# Shaping a nanobody against the ribonuclease P protein

Target, the ribonuclease P protein component of Aeromonas hydrophila subsp. hydrophila: MPTQHTFSRELRLLTPEHFKRVFAEPVRAASPQITLLACPNTLEHPRLGLAVPKKALKRAVWRNRVKRVVRESFRLNQANLPAIDIVVIAKAGVKEMDNEELFKLLEKLWRTLSRRCNG

Starting binder, a nanobody (VHH): QVQLQESGGGLVQAGGSLRLSCAASGTNFDDDTFGWYRQAPGKQREWVAGILSGYPPLYADFVKGRFTISRDNAKNTVFLQMNSLKPEDTAVYYCNRLGGGDDPEDSPWGKGTQVTVSS

Structure prediction before any mutation:
């Protein structure tokens, strides 16, 4: 069975049009290390897109670690998120954080997004 | 906290061009996301264009290839080149981080720069 141990495709933002909708009127939650931008969608679940630019994180191992942690955090928290499309933007400061710090930061940012999107 | 100051607006005849500038002060300009927005009298502020590091710029549909957003990291400046201007482009133009203004302590709106396009 090919389990959904990775994100399933319907939970991903994949196209420029997906990102454009988010950029048009986003709700923002941010720290010095990570910015989240989100907008409501018409689905019954959240979706996640990642922007982990090479200019911010030059080493592939750094980028892959950030992507892995963000996806796992999203997977663990998605039941508590509204039906929003979310773009996670990694900044250079994220390489200074260990995984535990990054998980805690993301949990705070998901809660901030939920509050701002529901309020 | 990033502080942003818009300039470059003015009066121009239809078909003309203007180049708006957005000077940023603060840290992490290279890692940040930026957008241009506009607000015509009696209307809500609307997104015009967005740029983030490592991803192609995105534009609202009404731009139709007439405007170009760009950034100069050495000068901490975001630009909006506006060509083929129409009277309906008349508005106060603002720059901000994408999703800025939802948290005024993080990314407050500036005063904007007036663009007036005469027939």

The site on the target includes a helix carrying Phe19, Lys20, Phe23 and Ala24, and strands that present the nonpolar Leu37, Ala51 and Ile89. The target's Arg28, Lys55, Lys91 and Arg116 add positive charge. Residues are numbered sequentially along each chain, not by an antibody scheme.

All structures and effects on binding here are computed, not measured. Each trial makes one or more swaps in the baseline, the best design so far, and is compared with it.

## CDR2 and the target helix

Q: Trial 1 makes the swap L52F in CDR2. What happens?

A: Computed binding stays about level, and the baseline stands. The binder's Leu52 rests against the target's Phe23, while Phe52 also reaches Ala51 and Ile89. The larger ring fits this nonpolar patch, but its extra contacts bring no clear benefit.

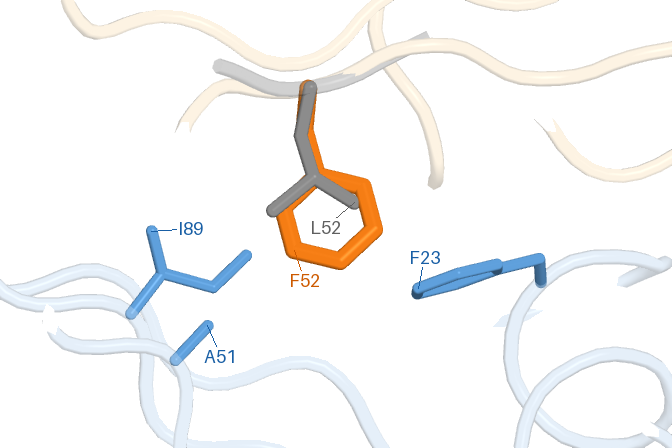
The L52F swap, with the old side chain in gray, the new one in orange, and the target's Phe23, Ala51 and Ile89 in blue. Each close-up shows one of several predicted models, with close polar atoms joined by dashes; the description keeps to bonds found in a majority of the models.

Q: How does Y59W, also in CDR2, fare in trial 2?

A: The modelled interface holds steady, and the swap is not kept. Tyrosine and tryptophan both only graze the target's Lys20, which suggests a peripheral position. A new backbone hydrogen bond from the binder's Gly99 to the target's Thr35 makes no evident difference.

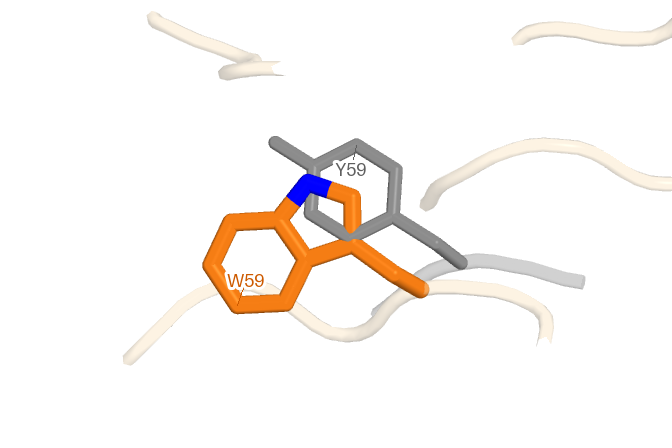
The Y59W swap, with no target residue near enough to be drawn.

## CDR3 and its neighboring loops

Q: Trial 3 introduces G99I in CDR3. What is the effect?

A: There is a large predicted loss. The binder's Gly99 lightly touches the target's Pro26 and Arg28, whereas the variant cannot be placed reliably. A branched side chain may lack room here, or the loop may need a backbone shape that glycine adopts most easily.

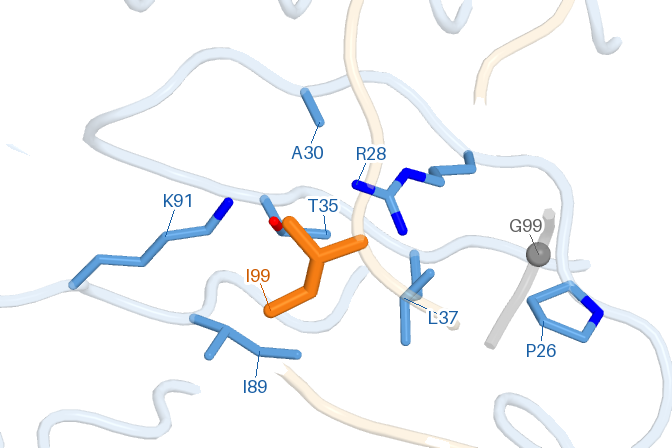
G99I laid onto the baseline's pose, with target residues including Pro26, Arg28, Thr35 and Leu37.

Q: What comes of S53P+G99A, in CDR2 and CDR3, in trial 4?

A: Computed binding goes down. In the baseline, Ser53 brushes the target's Pro53 and Lys55, and Gly99 brushes its Pro26 and Arg28. The variant has no dependable pose. Both swaps restrict the backbone, so either could be responsible.

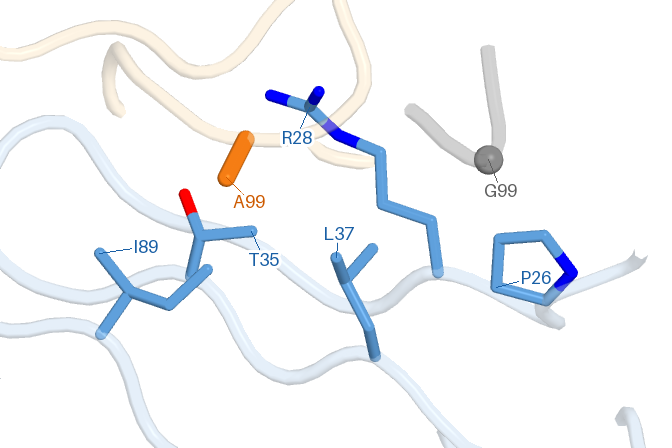
G99A laid onto the baseline's pose, near the target's Pro26, Arg28, Thr35, Leu37 and Ile89.

Q: Trial 5 puts two aromatic residues into CDR3 with R97W+G99F. How does it compare?

A: The modelled interface deteriorates sharply. The binder's Arg97 sits near the like-charged Arg28 of the target, so replacing it could in principle relieve repulsion, yet no convincing complex emerges. Given trial 3, losing Gly99 may be enough to explain this, and the effect of Trp97 remains unknown.

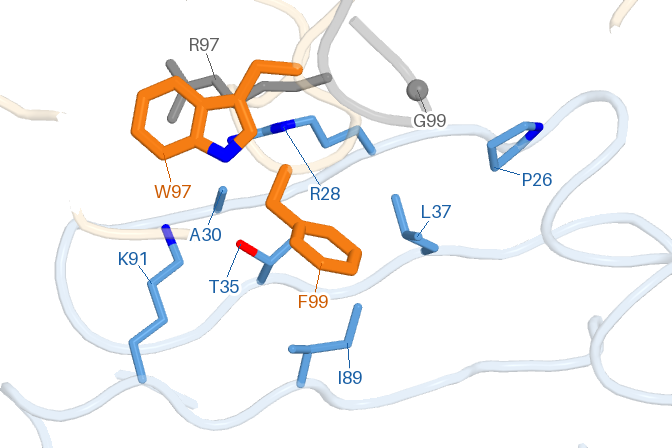
R97W+G99F superimposed on the baseline's pose, with target residues including Pro26, Arg28, Leu37 and Lys91.

Q: And G99S+G100L, at adjacent CDR3 positions, in trial 6?

A: The pair is predicted to destabilize the complex severely. Both glycines lie lightly against the target's Arg28, and without them the binder's placement is uncertain. Every variant that replaces Gly99 has fared worse, though this trial cannot separate its two swaps.

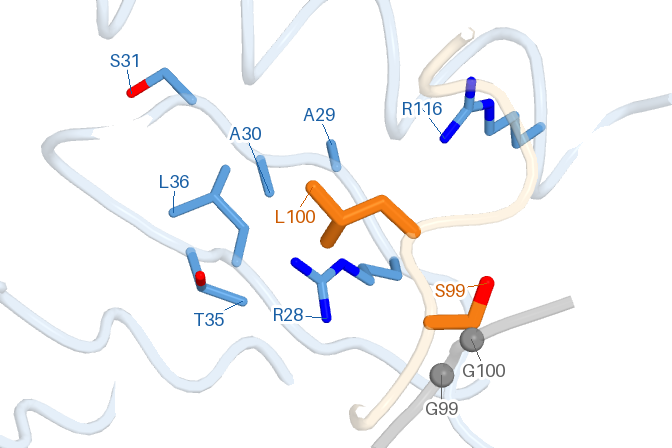
G99S+G100L laid onto the baseline's pose, with target residues including Arg28, Ala30, Thr35 and Arg116.

Q: Trial 7 makes G100L alone. What does it show?

A: Computed binding goes far down. The faint contact between the binder's Gly100 and the target's Arg28 gives way to a model with no trustworthy pose. This swap alone could account for trial 6. A residue that hardly touches the target can still matter, probably through loop shape or tight clearance.

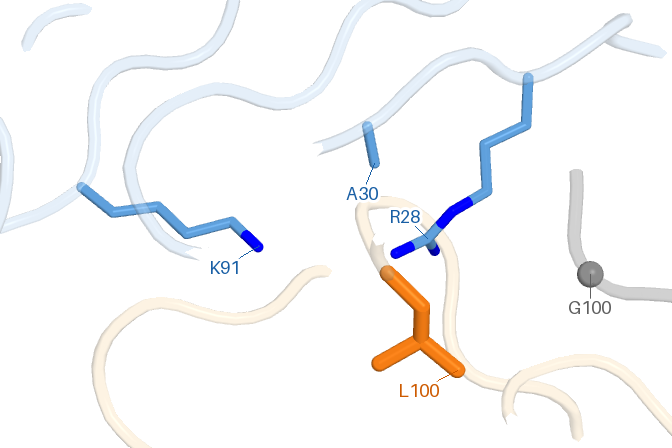
G100L superimposed on the baseline's pose, beside the target's Arg28, Ala30 and Lys91.

Q: What does D32N+S53N, spanning CDR1 and CDR2, do in trial 8?

A: It gives a predicted loss. The binder's Asp32 skims the target's Lys91, and Ser53 skims its Pro53 and Lys55, but neither asparagine holds a steady contact. Removing a negative charge beside a basic surface is a plausible cause, although neither swap is tested alone.

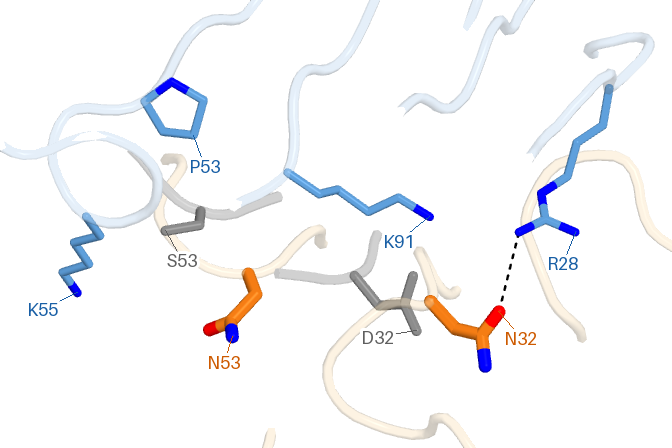
D32N+S53N with the target's Arg28, Pro53, Lys55 and Lys91.

## Around the target's Phe23

Q: Trial 9 makes L98E in CDR3. What follows?

A: The modelled interface deteriorates greatly. The binder's Leu98 nestles against the target's Phe23 and Leu37, while the glutamate variant finds no reliable position. The likely cost is burying a charge against nonpolar side chains that cannot replace its surrounding water.

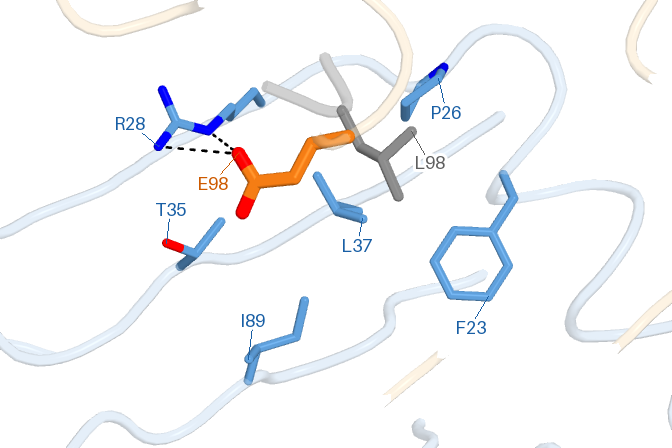
L98E with target residues including Phe23, Arg28, Leu37 and Ile89.

Q: How does G54T+L98F, in CDR2 and CDR3, turn out in trial 10?

A: The result is a large predicted loss. In the baseline, Gly54 just reaches the target's Pro53 and Leu98 meets its Phe23 and Leu37. The variant's pose is too uncertain to read. Phenylalanine may be the wrong shape despite being nonpolar, or threonine may strain CDR2.

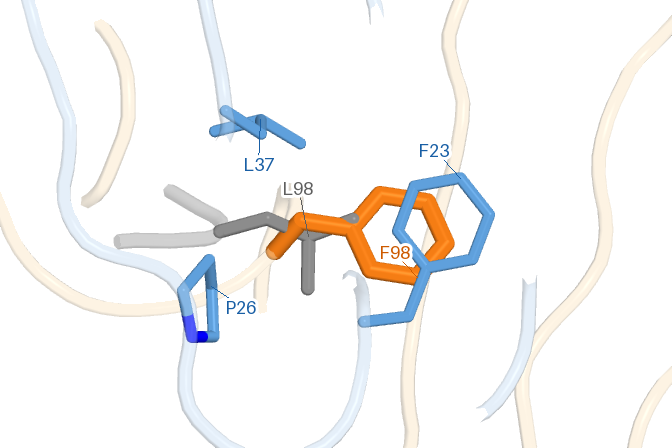
L98F beside the target's Phe23, Pro26 and Leu37.

Q: Trial 11 makes L52H in CDR2. What is predicted?

A: Computed binding goes down steeply. The binder's Leu52 leans on the target's Phe23, and with histidine there the complex cannot be modelled with confidence. Since phenylalanine is tolerated at this position, polarity is a likelier problem than size.

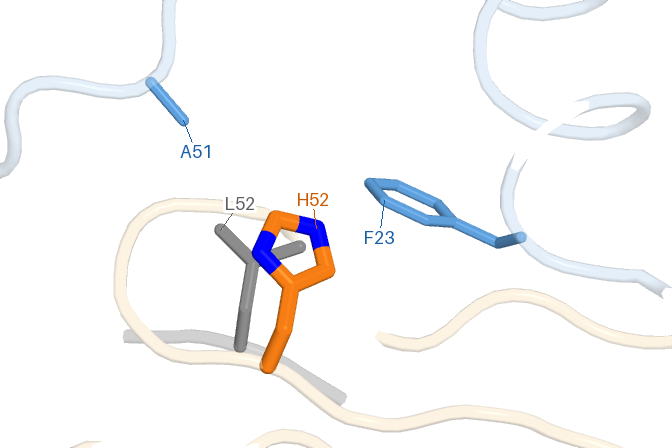
L52H with the target's Phe23 and Ala51.

Q: Trial 12 makes L58E in CDR2. What follows?

A: The modelled interface improves, and this design becomes the baseline. The binder's Leu58 lies against the target's Phe19, Lys20 and Phe23, and Glu58 keeps the latter two. Elsewhere, the binder's Leu52 now meets the target's Ile89, and Leu98 gains a backbone hydrogen bond to the target's Arg28. The nearby Lys20 may make a polar or acidic group welcome, although no salt bridge appears.

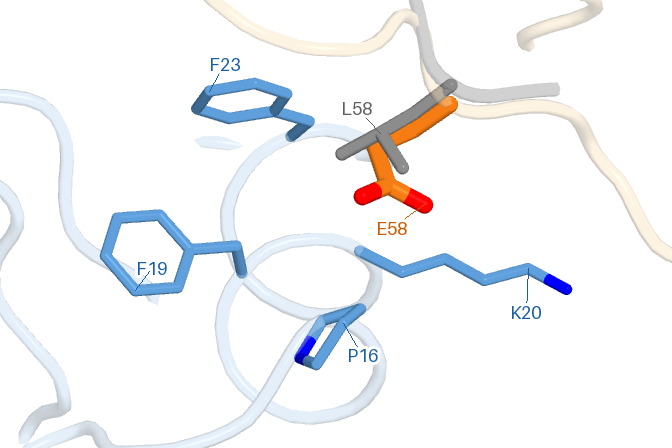
L58E with the target's Pro16, Phe19, Lys20 and Phe23.

## The CDR1 and CDR2 contacts

Q: What does D31R, in CDR1, do in trial 13?

A: It is predicted to destabilize the complex greatly. The binder's Asp31 sits against the target's Lys91 and hydrogen bonds to the backbone of its Ala92. The arginine variant has no credible pose, probably because it loses that bond and brings a positive charge up to the lysine.

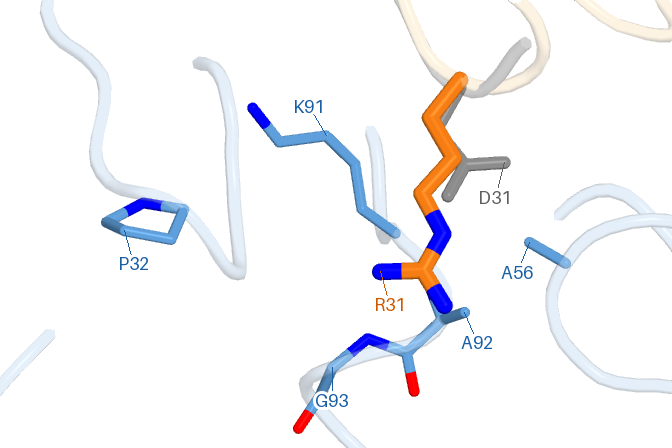
D31R laid onto the baseline's pose, with target residues including Lys91, Ala92 and Gly93.

Q: Trial 14 combines D31E+E58Y across CDR1 and CDR2. How does it compare?

A: Computed binding goes up, and both swaps enter the baseline. The binder's Glu31 preserves the contacts with the target's Lys91 and Ala92, while Tyr58 reaches the target's Phe19 as well as Lys20 and Phe23. The gain comes even though the binder's Leu98 loses its backbone hydrogen bond and its Asp61 now lies near the target's like-charged Glu17. This trial cannot divide the credit between the swaps.

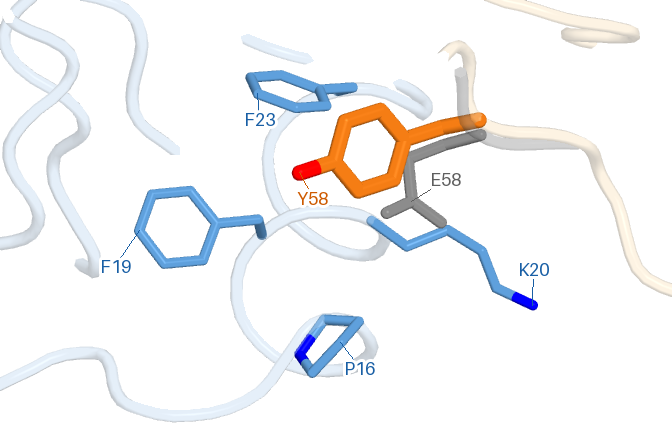
E58Y with the target's Pro16, Phe19, Lys20 and Phe23.

Q: What happens when trial 15 restores the starting residue with Y58L?

A: The modelled interface deteriorates, so Tyr58 stays. Both side chains contact the target's Phe19, Lys20 and Phe23, so the contact partners do not explain the difference. Tyrosine and glutamate each outperform leucine here, which suggests that a polar tip suits the neighborhood of Lys20.

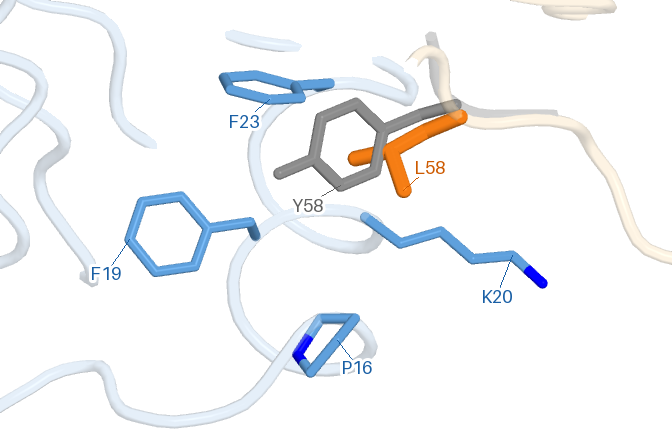
Y58L with the target's Pro16, Phe19, Lys20 and Phe23.

Q: Trial 16 places proline in CDR1 with T33P. What is the effect?

A: Computed binding is essentially unchanged, and the baseline keeps Thr33. Threonine only grazes the target's Leu37 and Ile89, whereas proline presses on Ile89. Meanwhile, the binder's Asp32 trades a salt bridge with the target's Arg28 for one with Lys91, perhaps an even exchange.

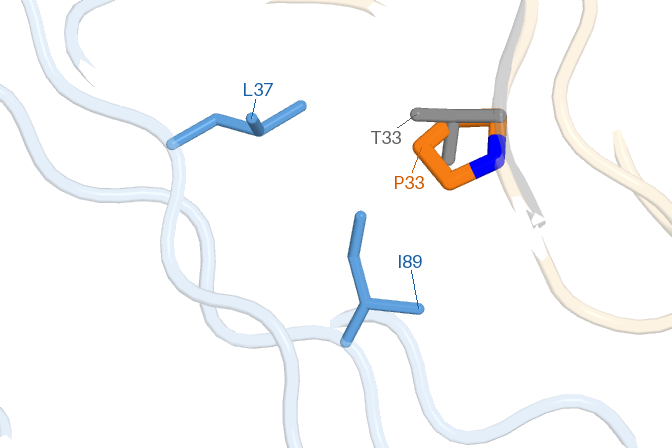
T33P beside the target's Leu37 and Ile89.

Q: How does proline fare in CDR2, as G54P, in trial 17?

A: It brings a predicted loss and is dropped. A light touch from the binder's Gly54 on the target's Lys55 becomes one from proline on Ala51. The binder's neighboring Tyr55 gives up the target's Pro53 and a hydrogen bond to the Val52 backbone, taking up Phe19 and the Leu50 backbone instead. Proline seems to steer the loop into a less favorable arrangement.

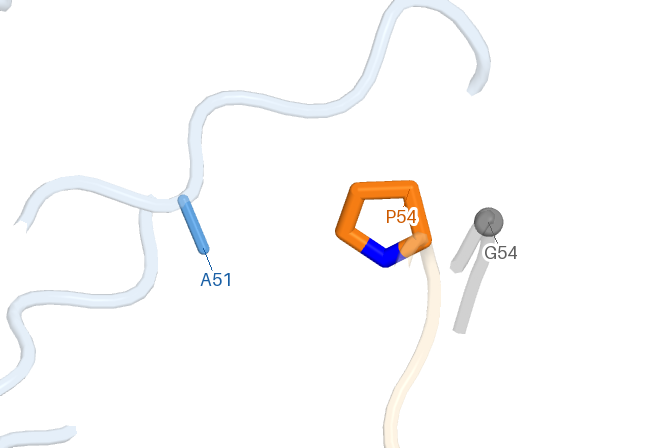
G54P with the target's Ala51.

## CDR3 and the target's Arg116

Q: Trial 18 makes D103F in CDR3. What happens?

A: There is a predicted gain, and the swap is kept. The binder's Asp103 forms a salt bridge with the target's Arg116. Phe103 instead lies against that arginine, and the binder's Asp106 picks up a salt bridge to it. The benefit may come from adding aromatic packing while another acid takes over the charge pairing.

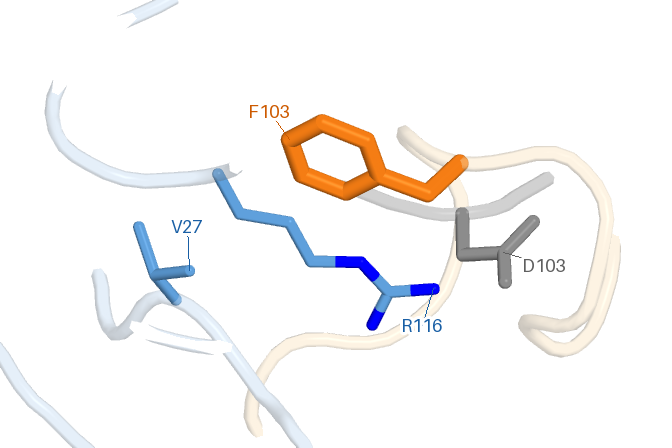
D103F with the target's Val27 and Arg116.

## The whole interface

The best design overall comes from trial 18 and carries D31E+L58Y+D103F. It shows a large predicted gain over the start, with an interface modelled at moderate confidence.

Final sequence: QVQLQESGGGLVQAGGSLRLSCAASGTNFDEDTFGWYRQAPGKQREWVAGILSGYPPYYADFVKGRFTISRDNAKNTVFLQMNSLKPEDTAVYYCNRLGGGDFPEDSPWGKGTQVTVSS

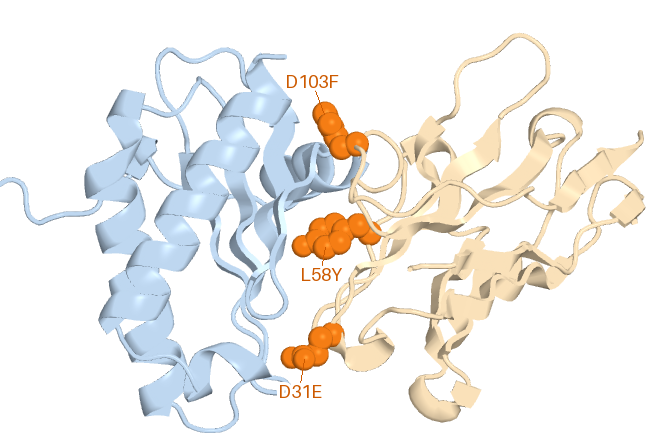
The final complex, with the target in pale blue, the binder in pale orange, and side chains that differ from the start as orange spheres.

The predictions favor a nonpolar center on the target's Phe23, Leu37 and Ile89, covered by the binder's Leu98 and by leucine or phenylalanine at position 52. Along the target helix they favor Tyr58 over leucine. The framework's Trp47 and Asp61 also engage the target's Lys20, though neither is varied.

Around that center, the favored binder meets basic residues with acids and an aromatic ring. Aspartate or glutamate at position 31 faces the target's Lys91, Asp32 and Asp106 pair with its Arg28, and Phe103 joins Asp106 at its Arg116.

The predictions argue against glutamate at binder position 98, histidine at 52, a positive charge at 31 and proline at 54. They also favor leaving the binder's Gly99 and Gly100 in place, since a bulky side chain at either brings a large predicted loss.